The target was the bacterial septation protein SpoVG.

Target sequence: MKVTDVVIRMSKGSSKIKAFAVVTFDNDFTVNAFKVVEGPNGLFVGSPSQRGADGKFYNTIKIKRDSDINSEITEKVLAKYDETAGEPGPDSAAQGPEEDAPPEFEEPA

Starting nanobody, numbered sequentially along the chain: QLQLVESGGGLVQAGGSMRLSCAASLNAINYYVGWHRQAPGKQRELVAKILVKLTDYADSVKGRFTISRDNTKNTVYLQMNSLKVEDTAVYYCAARRVGKRYDYWGQGTQVTVSS

Predicted complex (target, then binder):
């Protein structure tokens, strides 16, 4: 499994969440809502999460910390963020690409 | 505060090999960590950098130098093979946060390649 594309959307409202990342795997499927988060030891990539019935947030994708895919997600998201987070031009507010929901997957026929 | 300590420099004959180490005082896996070098009378130049496992090299060292890391030791290595006299320089380890300029520098280690 390989990361084949990353799109960064800069965050407008949070000092800790710097951006959201849309990650495409094997040119086959896209996972929204990875996060670039400011931590005490620098930026890290947070997994997508949802609010559970108890009000707590739970990761919707569980990724082994030591896995090669976790390293690949982390390095490619952070590298893309570094490219995107360069000094913004005039009027370049914290804009991500226009978000379009992926088409609902249909049966391949 | 992130601190960087280089080691492994010294004297080596041309064609030889040497490994430099850069020990970080904290986990720096999500920083760019890079090796820079400055030869006498020359500007400091980037040699190699690593972010997680993503590596990049100056053209002058591609195929001869390899940057790597050991996350259990918070250490980044520069393996230098097929050394040339023109590789003689002070080698500096540097780290930067993603999206920022290099904020942390080691003190440097001398590498001398004799013919």
């Amino acid at each position: 499994m390989k990361v084949t594309d990353v799109v960064i959307r800069m965050s407008k409202g949070s000092s800790k969440i710097k951006a959201f990342a849309v990650v495409t795997f094997d040119n086959d499927f896209t996972v929204n809502a990875f996060k670039v988060v400011e931590g005490p030891n620098g930026l890290f990539v947070g997994s997508p999460s949802q609010r559970g019935a108890d009000g707590k947030f739970y990761n919707t994708i569980k990724i082994k910390r030591d896995s090669d895919i976790n390293s690949e997600i982390t390095e490619k998201v952070l590298a893309k963020y570094d490219e995107t987070a360069g000094e913004p031009g005039p009027d370049s507010a914290a804009q991500g690409p226009e978000e379009d929901a992926p088409p609902e997957f249909e049966e391949p026929a | 505060q992130l601190q960087l300590v280089e080691s492994g420099g010294g004297l080596v004959q041309a064609g030889g090999s040497m490994r430099l180490s850069c020990a970080a005082s904290l986990n720096a896996i999500n920083y760019y960590v890079g090796w820079h070098r400055q030869a006498p009378g020359k500007q400091r130049e980037l040699v190699a950098k690593i972010l997680v496992k993503l590596t990049d090299y100056a053209d002058s060292v591609k195929g001869r130098f390899t940057i790597s890391r050991d996350n259990t030791k918070n250490t980044v290595y520069l393996q230098m093979n097929s050394l040339k006299v023109e590789d003689t320089a002070v080698y500096y380890c540097a780290a930067r946060r993603v999206g920022k300029r290099y904020d942390y520098w080691g003190q440097g280690t001398q590498v001398t390649v004799s013919s």

All structures and binding outcomes were computed predictions, and none was measured.

For the Y32H+L51Y+L54Y mutant, predicted binding was far worse than for the starting nanobody, which remained the working design. Before the edits, binder Y32 lay against target D82, L51 against target L78 and A79, and L54 against target E75. The mutant could not be placed reliably on the target. Two larger rings may have crowded this helical surface, but their effect was inseparable from that of Y32H.

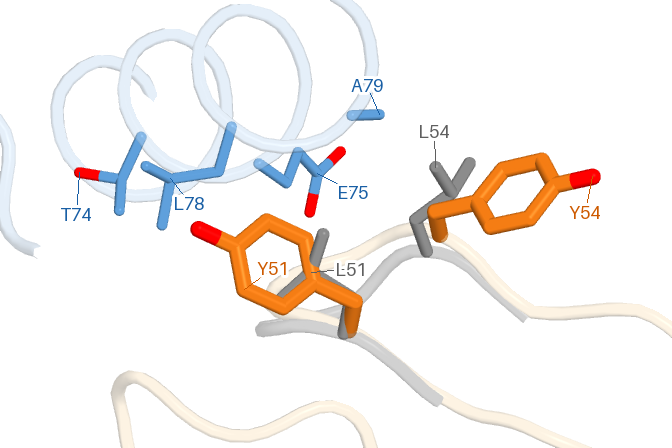
L51Y and L54Y overlaid on the earlier pose near target T74, E75, L78 and A79, with old side chains gray, new ones orange and target residues blue. These views use one predicted model apiece and draw its polar contacts as dashes; the text goes by what most predictions agree on, which may be fewer bonds.

Y32N was likely to be highly detrimental to binding relative to the working design. The mutant had no dependable pose from which to read new contacts. Asparagine is polar but much shorter than tyrosine, so it probably could not replace the broad aromatic surface that met target D82.

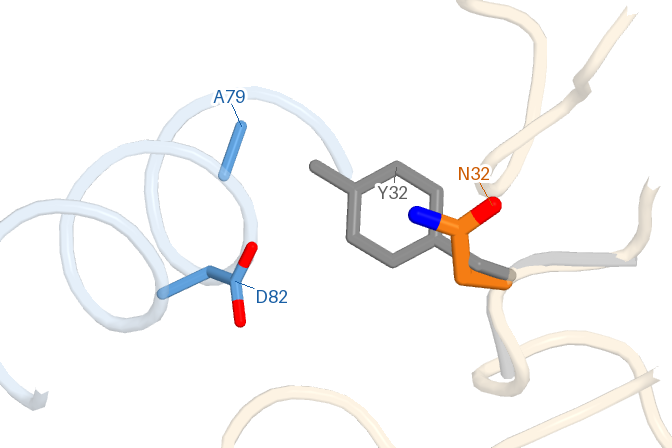
Y32N overlaid on the earlier pose near target A79 and D82.

K53I made predicted binding far weaker. In CDR2, binder K53 had formed a salt bridge with target D68, rested against target S71 and hydrogen-bonded through its backbone to target E75. The mutant's placement was uncertain, but a branched, uncharged isoleucine cannot form that salt bridge, which plausibly explained the loss.

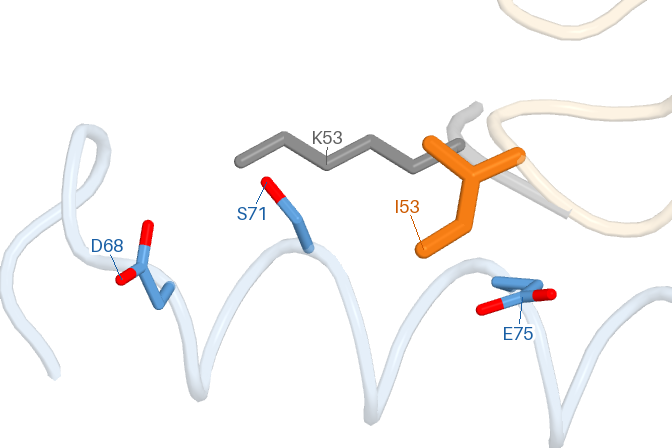
K53I beside target D68, S71 and E75.

For the Y32K+L54Y+V98R mutant, the modelled interface was much worse. In CDR3, binder V98 had nestled among target L43, L78, Y81 and D82, a largely hydrophobic patch likely to disfavor a long, charged arginine. No reliable pose emerged, and the simultaneous changes facing target D82 and E75 could also have contributed.

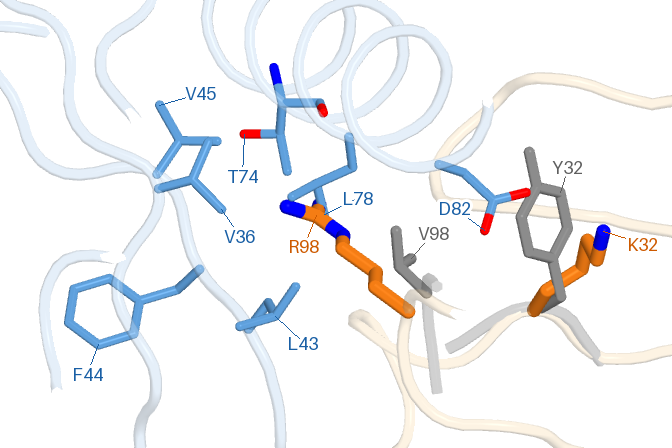
V98R and Y32K overlaid on the earlier pose near target L43, L78 and D82.

V52I+K53G was expected to be detrimental to binding. Binder V52 had fitted against target S71, T74 and E75, where isoleucine would need more room. Glycine removed the charge that paired with target D68 and may have loosened the loop. The new contacts were unresolved, and neither edit was isolated.

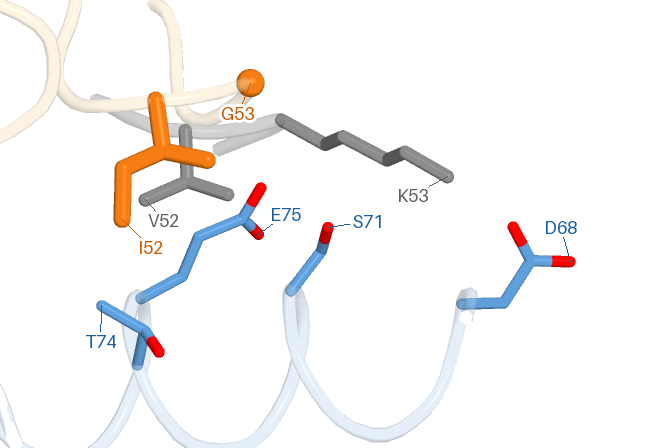
V52I and K53G beside target D68, S71, T74 and E75.

Y32T+V98T made computed binding much weaker, leaving no trustworthy pose. Threonine resembles valine in shape but would bring a hydroxyl toward target L43 and L78. The mutant also lacked the ring at binder position 32, a loss that might have been sufficient, judging from Y32N.

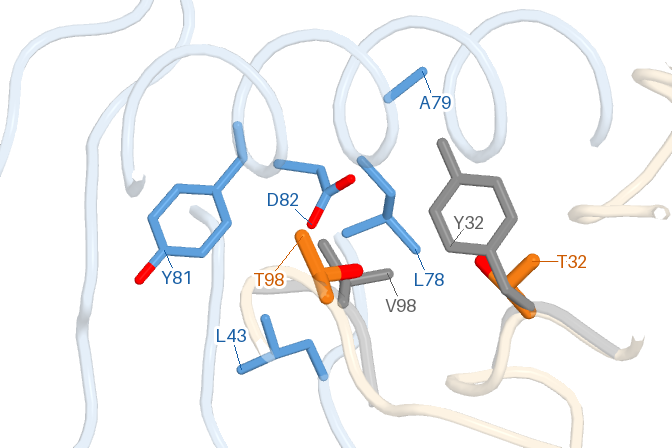
V98T and Y32T overlaid on the earlier pose near target L43, L78, Y81 and D82.

For the N30W+V98F+K100R mutant, predicted binding was far worse. Binder N30 had hydrogen-bonded to the backbone of target L43 and touched target L78, whereas K100 only grazed target D82. Because binder positions 30 and 98 shared these two leucines, two bulky rings may have overfilled the site, although the mutant's geometry remained uncertain.

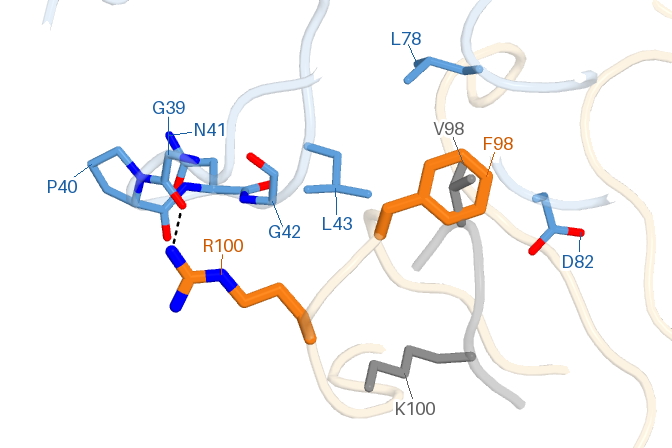
V98F and K100R beside target N41, L43, L78 and D82.

V52E+K53T was likely to be strongly detrimental to binding. The edits removed the salt bridge to target D68 and introduced a carboxylate where valine had met target E75. Repulsion from this acidic stretch was a reasonable explanation, though no dependable pose supported it.

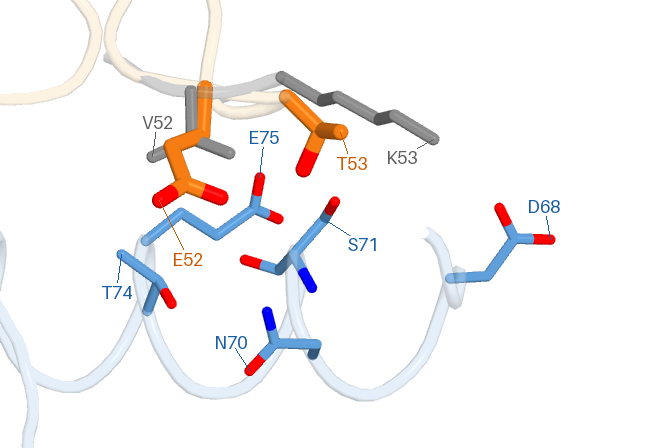
V52E and K53T overlaid on the earlier pose near target D68, S71, T74 and E75.

D56T+R97Q made essentially no difference to predicted binding. Neither binder position touched the target consistently before or after the change, which probably explained the tolerance. The edits were not carried forward.

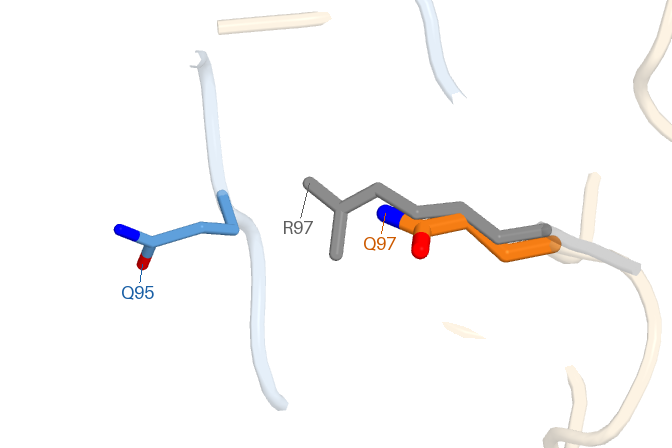
R97Q near target Q95, with the earlier binder overlaid on the new pose.

For the L51V+V98M mutant, the modelled interface was far worse, and the binder could not be positioned with confidence. Both edits preserved hydrophobic character, suggesting that shape also mattered. Valine may have fallen short of target L78 and A79, or the longer methionine may have fitted poorly near target L43 and Y81.

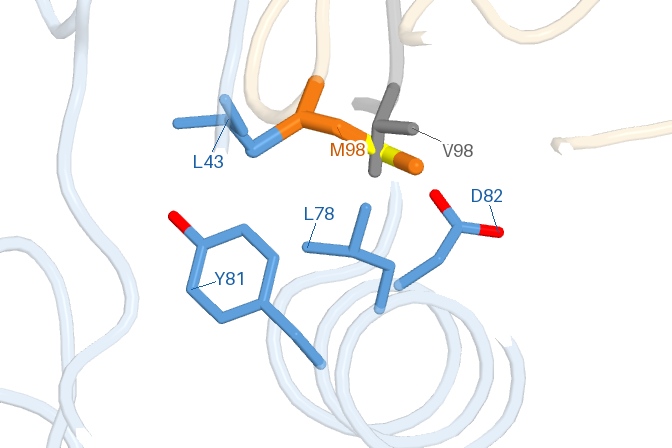
V98M beside target L43, L78, Y81 and D82.

V98F+G99R was expected to be highly detrimental to binding. The backbone of binder G99 had hydrogen-bonded to target D82, possibly in a conformation that suited glycine. Arginine could have distorted it, or phenylalanine could have crowded the neighboring hydrophobic patch. No reliable pose distinguished these possibilities.

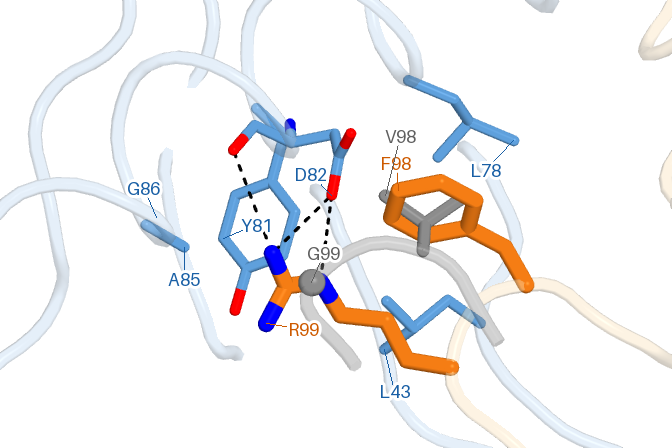
V98F and G99R beside target L43, L78, Y81, D82 and A85.

Y102W+D103T made predicted binding stronger, and this mutant became the working design. Neither original residue had held a steady contact. Binder W102 hydrogen-bonded to target D91 and the backbone of target P90 and lay against target Q95, while T103 only brushed target E98. The pose shifted, bringing binder L46 against target D91, binder K49 into a salt bridge with it, and binder R96 against target P90. The indole, with its broad face and hydrogen-bond donor, may have recruited this segment, but removing an aspartate near acidic target residues could also have helped.

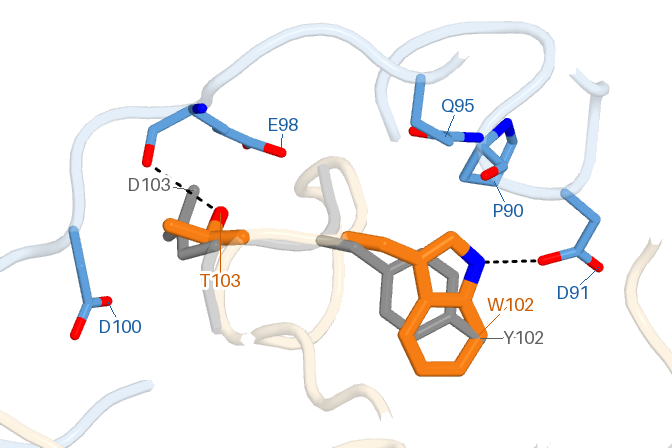
Y102W and D103T near target P90, D91, Q95 and E98, with the earlier binder overlaid on the new pose.

For the K53R mutant, predicted binding was better, and the edit joined the working design. Arginine kept the salt bridge to target D68, the contact with target S71 and the backbone hydrogen bond to target E75, while adding packing against D68. Its longer reach and flat guanidinium group probably suited this acidic surface, consistent with the losses in every mutant that removed the charge here.

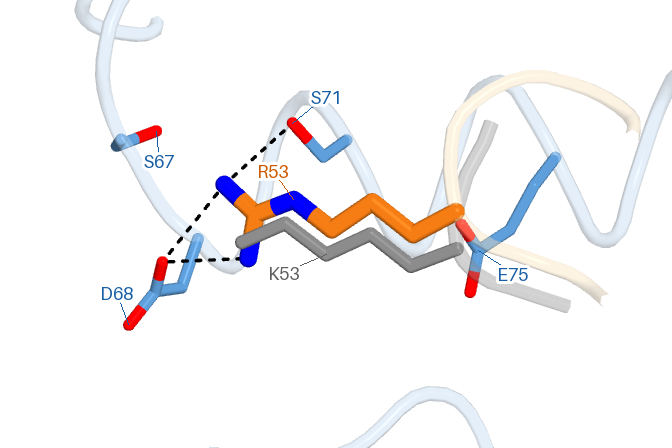
K53R beside target S67, D68, S71 and E75.

N30I+R101T was likely to be very detrimental to binding relative to the working design, in which binder R101 formed a salt bridge with target E87. Threonine lacks that charge, and the isoleucine side chain cannot hydrogen-bond to the backbone of target L43. Either loss could have been responsible, and the mutant's placement was unresolved.

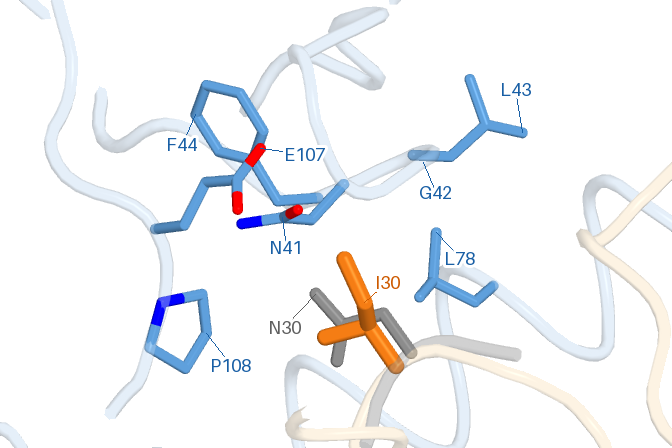
N30I beside target N41, L43, F44 and L78.

W102E made computed binding far weaker. The hydrogen bonds to target P90 and D91 disappeared, and glutamate found no lasting partner. As the pose shifted, binder Y31 lost its packing against target N41, R53 its packing against target D68, and G99 its backbone hydrogen bond with target E87. Loss of the indole and repulsion from target D91 were plausible causes.

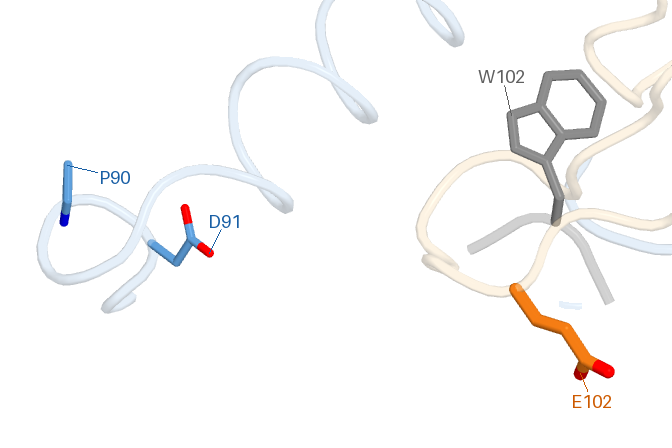
W102E beside target P90 and D91.

For the Y32Q mutant, the predicted interface was much worse and had no well-defined geometry. Glutamine reaches farther than asparagine, yet it also failed to replace tyrosine against target D82. Together, the two single edits suggested that polarity alone was insufficient here.

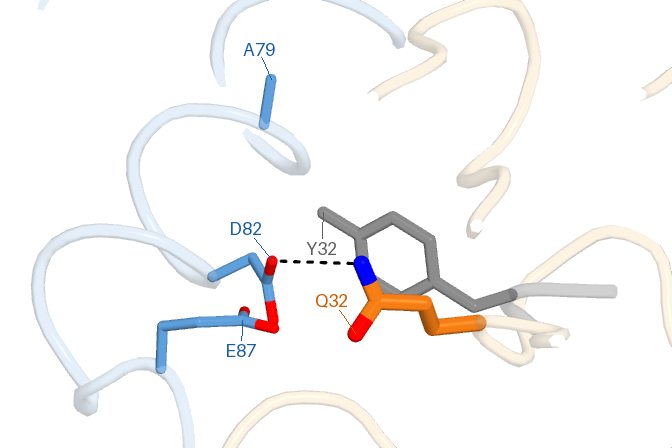
Y32Q beside target A79, D82 and E87.

L26R+Y31L+R97E was expected to be beneficial for binding, and all three edits were kept. Binder R26 lightly touched target N41, where L26 had made no steady contact, and L31 only grazed the same residue, against which Y31 had rested. Binder position 97 still had no regular partner. The pose shifted, and binder G99 lost its backbone hydrogen bond with target E87. These contacts did not explain the gain.

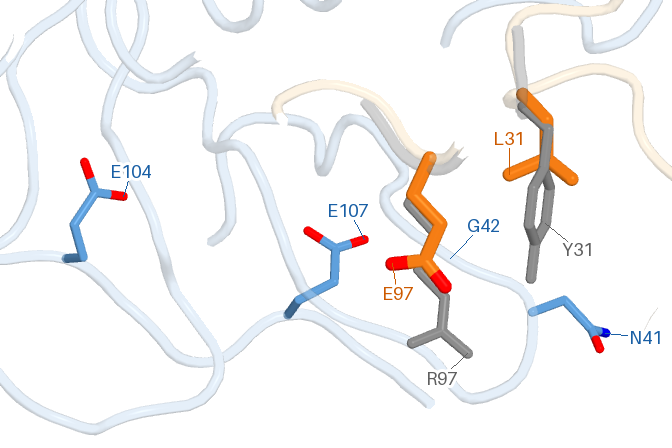
Y31L and R97E beside target N41, G42, E104 and E107.

The best design overall carried L26R+Y31L+K53R+R97E+Y102W+D103T. It was predicted to bind far better than the starting nanobody, with moderate confidence in the modelled interface.

Final sequence: QLQLVESGGGLVQAGGSMRLSCAASRNAINLYVGWHRQAPGKQRELVAKILVRLTDYADSVKGRFTISRDNTKNTVYLQMNSLKVEDTAVYYCAAREVGKRWTYWGQGTQVTVSS

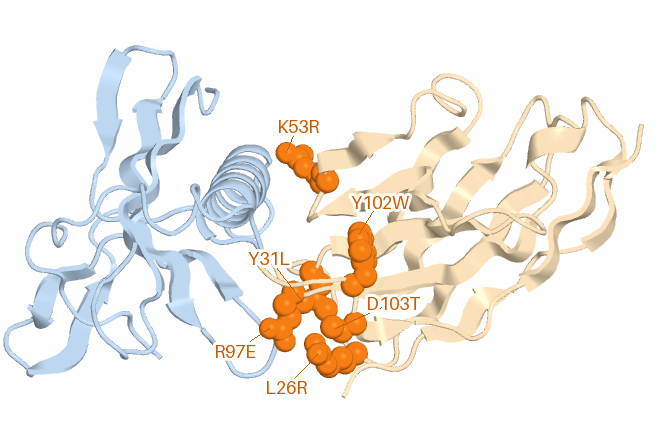
The final complex, with the target pale blue, the binder pale orange and side chains that differ from the start as orange spheres.

The predictions favored a binder that combined closely fitted hydrophobic side chains with positive charges facing the target's acidic residues. Binder V98 and L51 covered the patch around target L78, V52 and L54 lay along target E75, and Y32 presented a ring to target D82. Binder N30 supplied a small polar partner for the backbone of target L43, while the backbones of binder R53 and L54 bonded to target E75 and that of G99 to target D82. Salt bridges joined binder R53 to target D68 and E75, R96 to target D82, and R101 to target E87.

Arginine was preferred to lysine at binder position 53. Tryptophan was strongly preferred to glutamate at 102, although its contacts with target P90 and D91 were not among the steady ones in the final model. The clearest changes to avoid were replacing Y32 with a smaller polar residue, removing the charge at 53 and making 102 acidic. On the evidence of combined edits only, the predictions also favored leaving N30, L51, V52, L54, G99 and R101 intact and avoiding larger or more polar side chains in place of V98.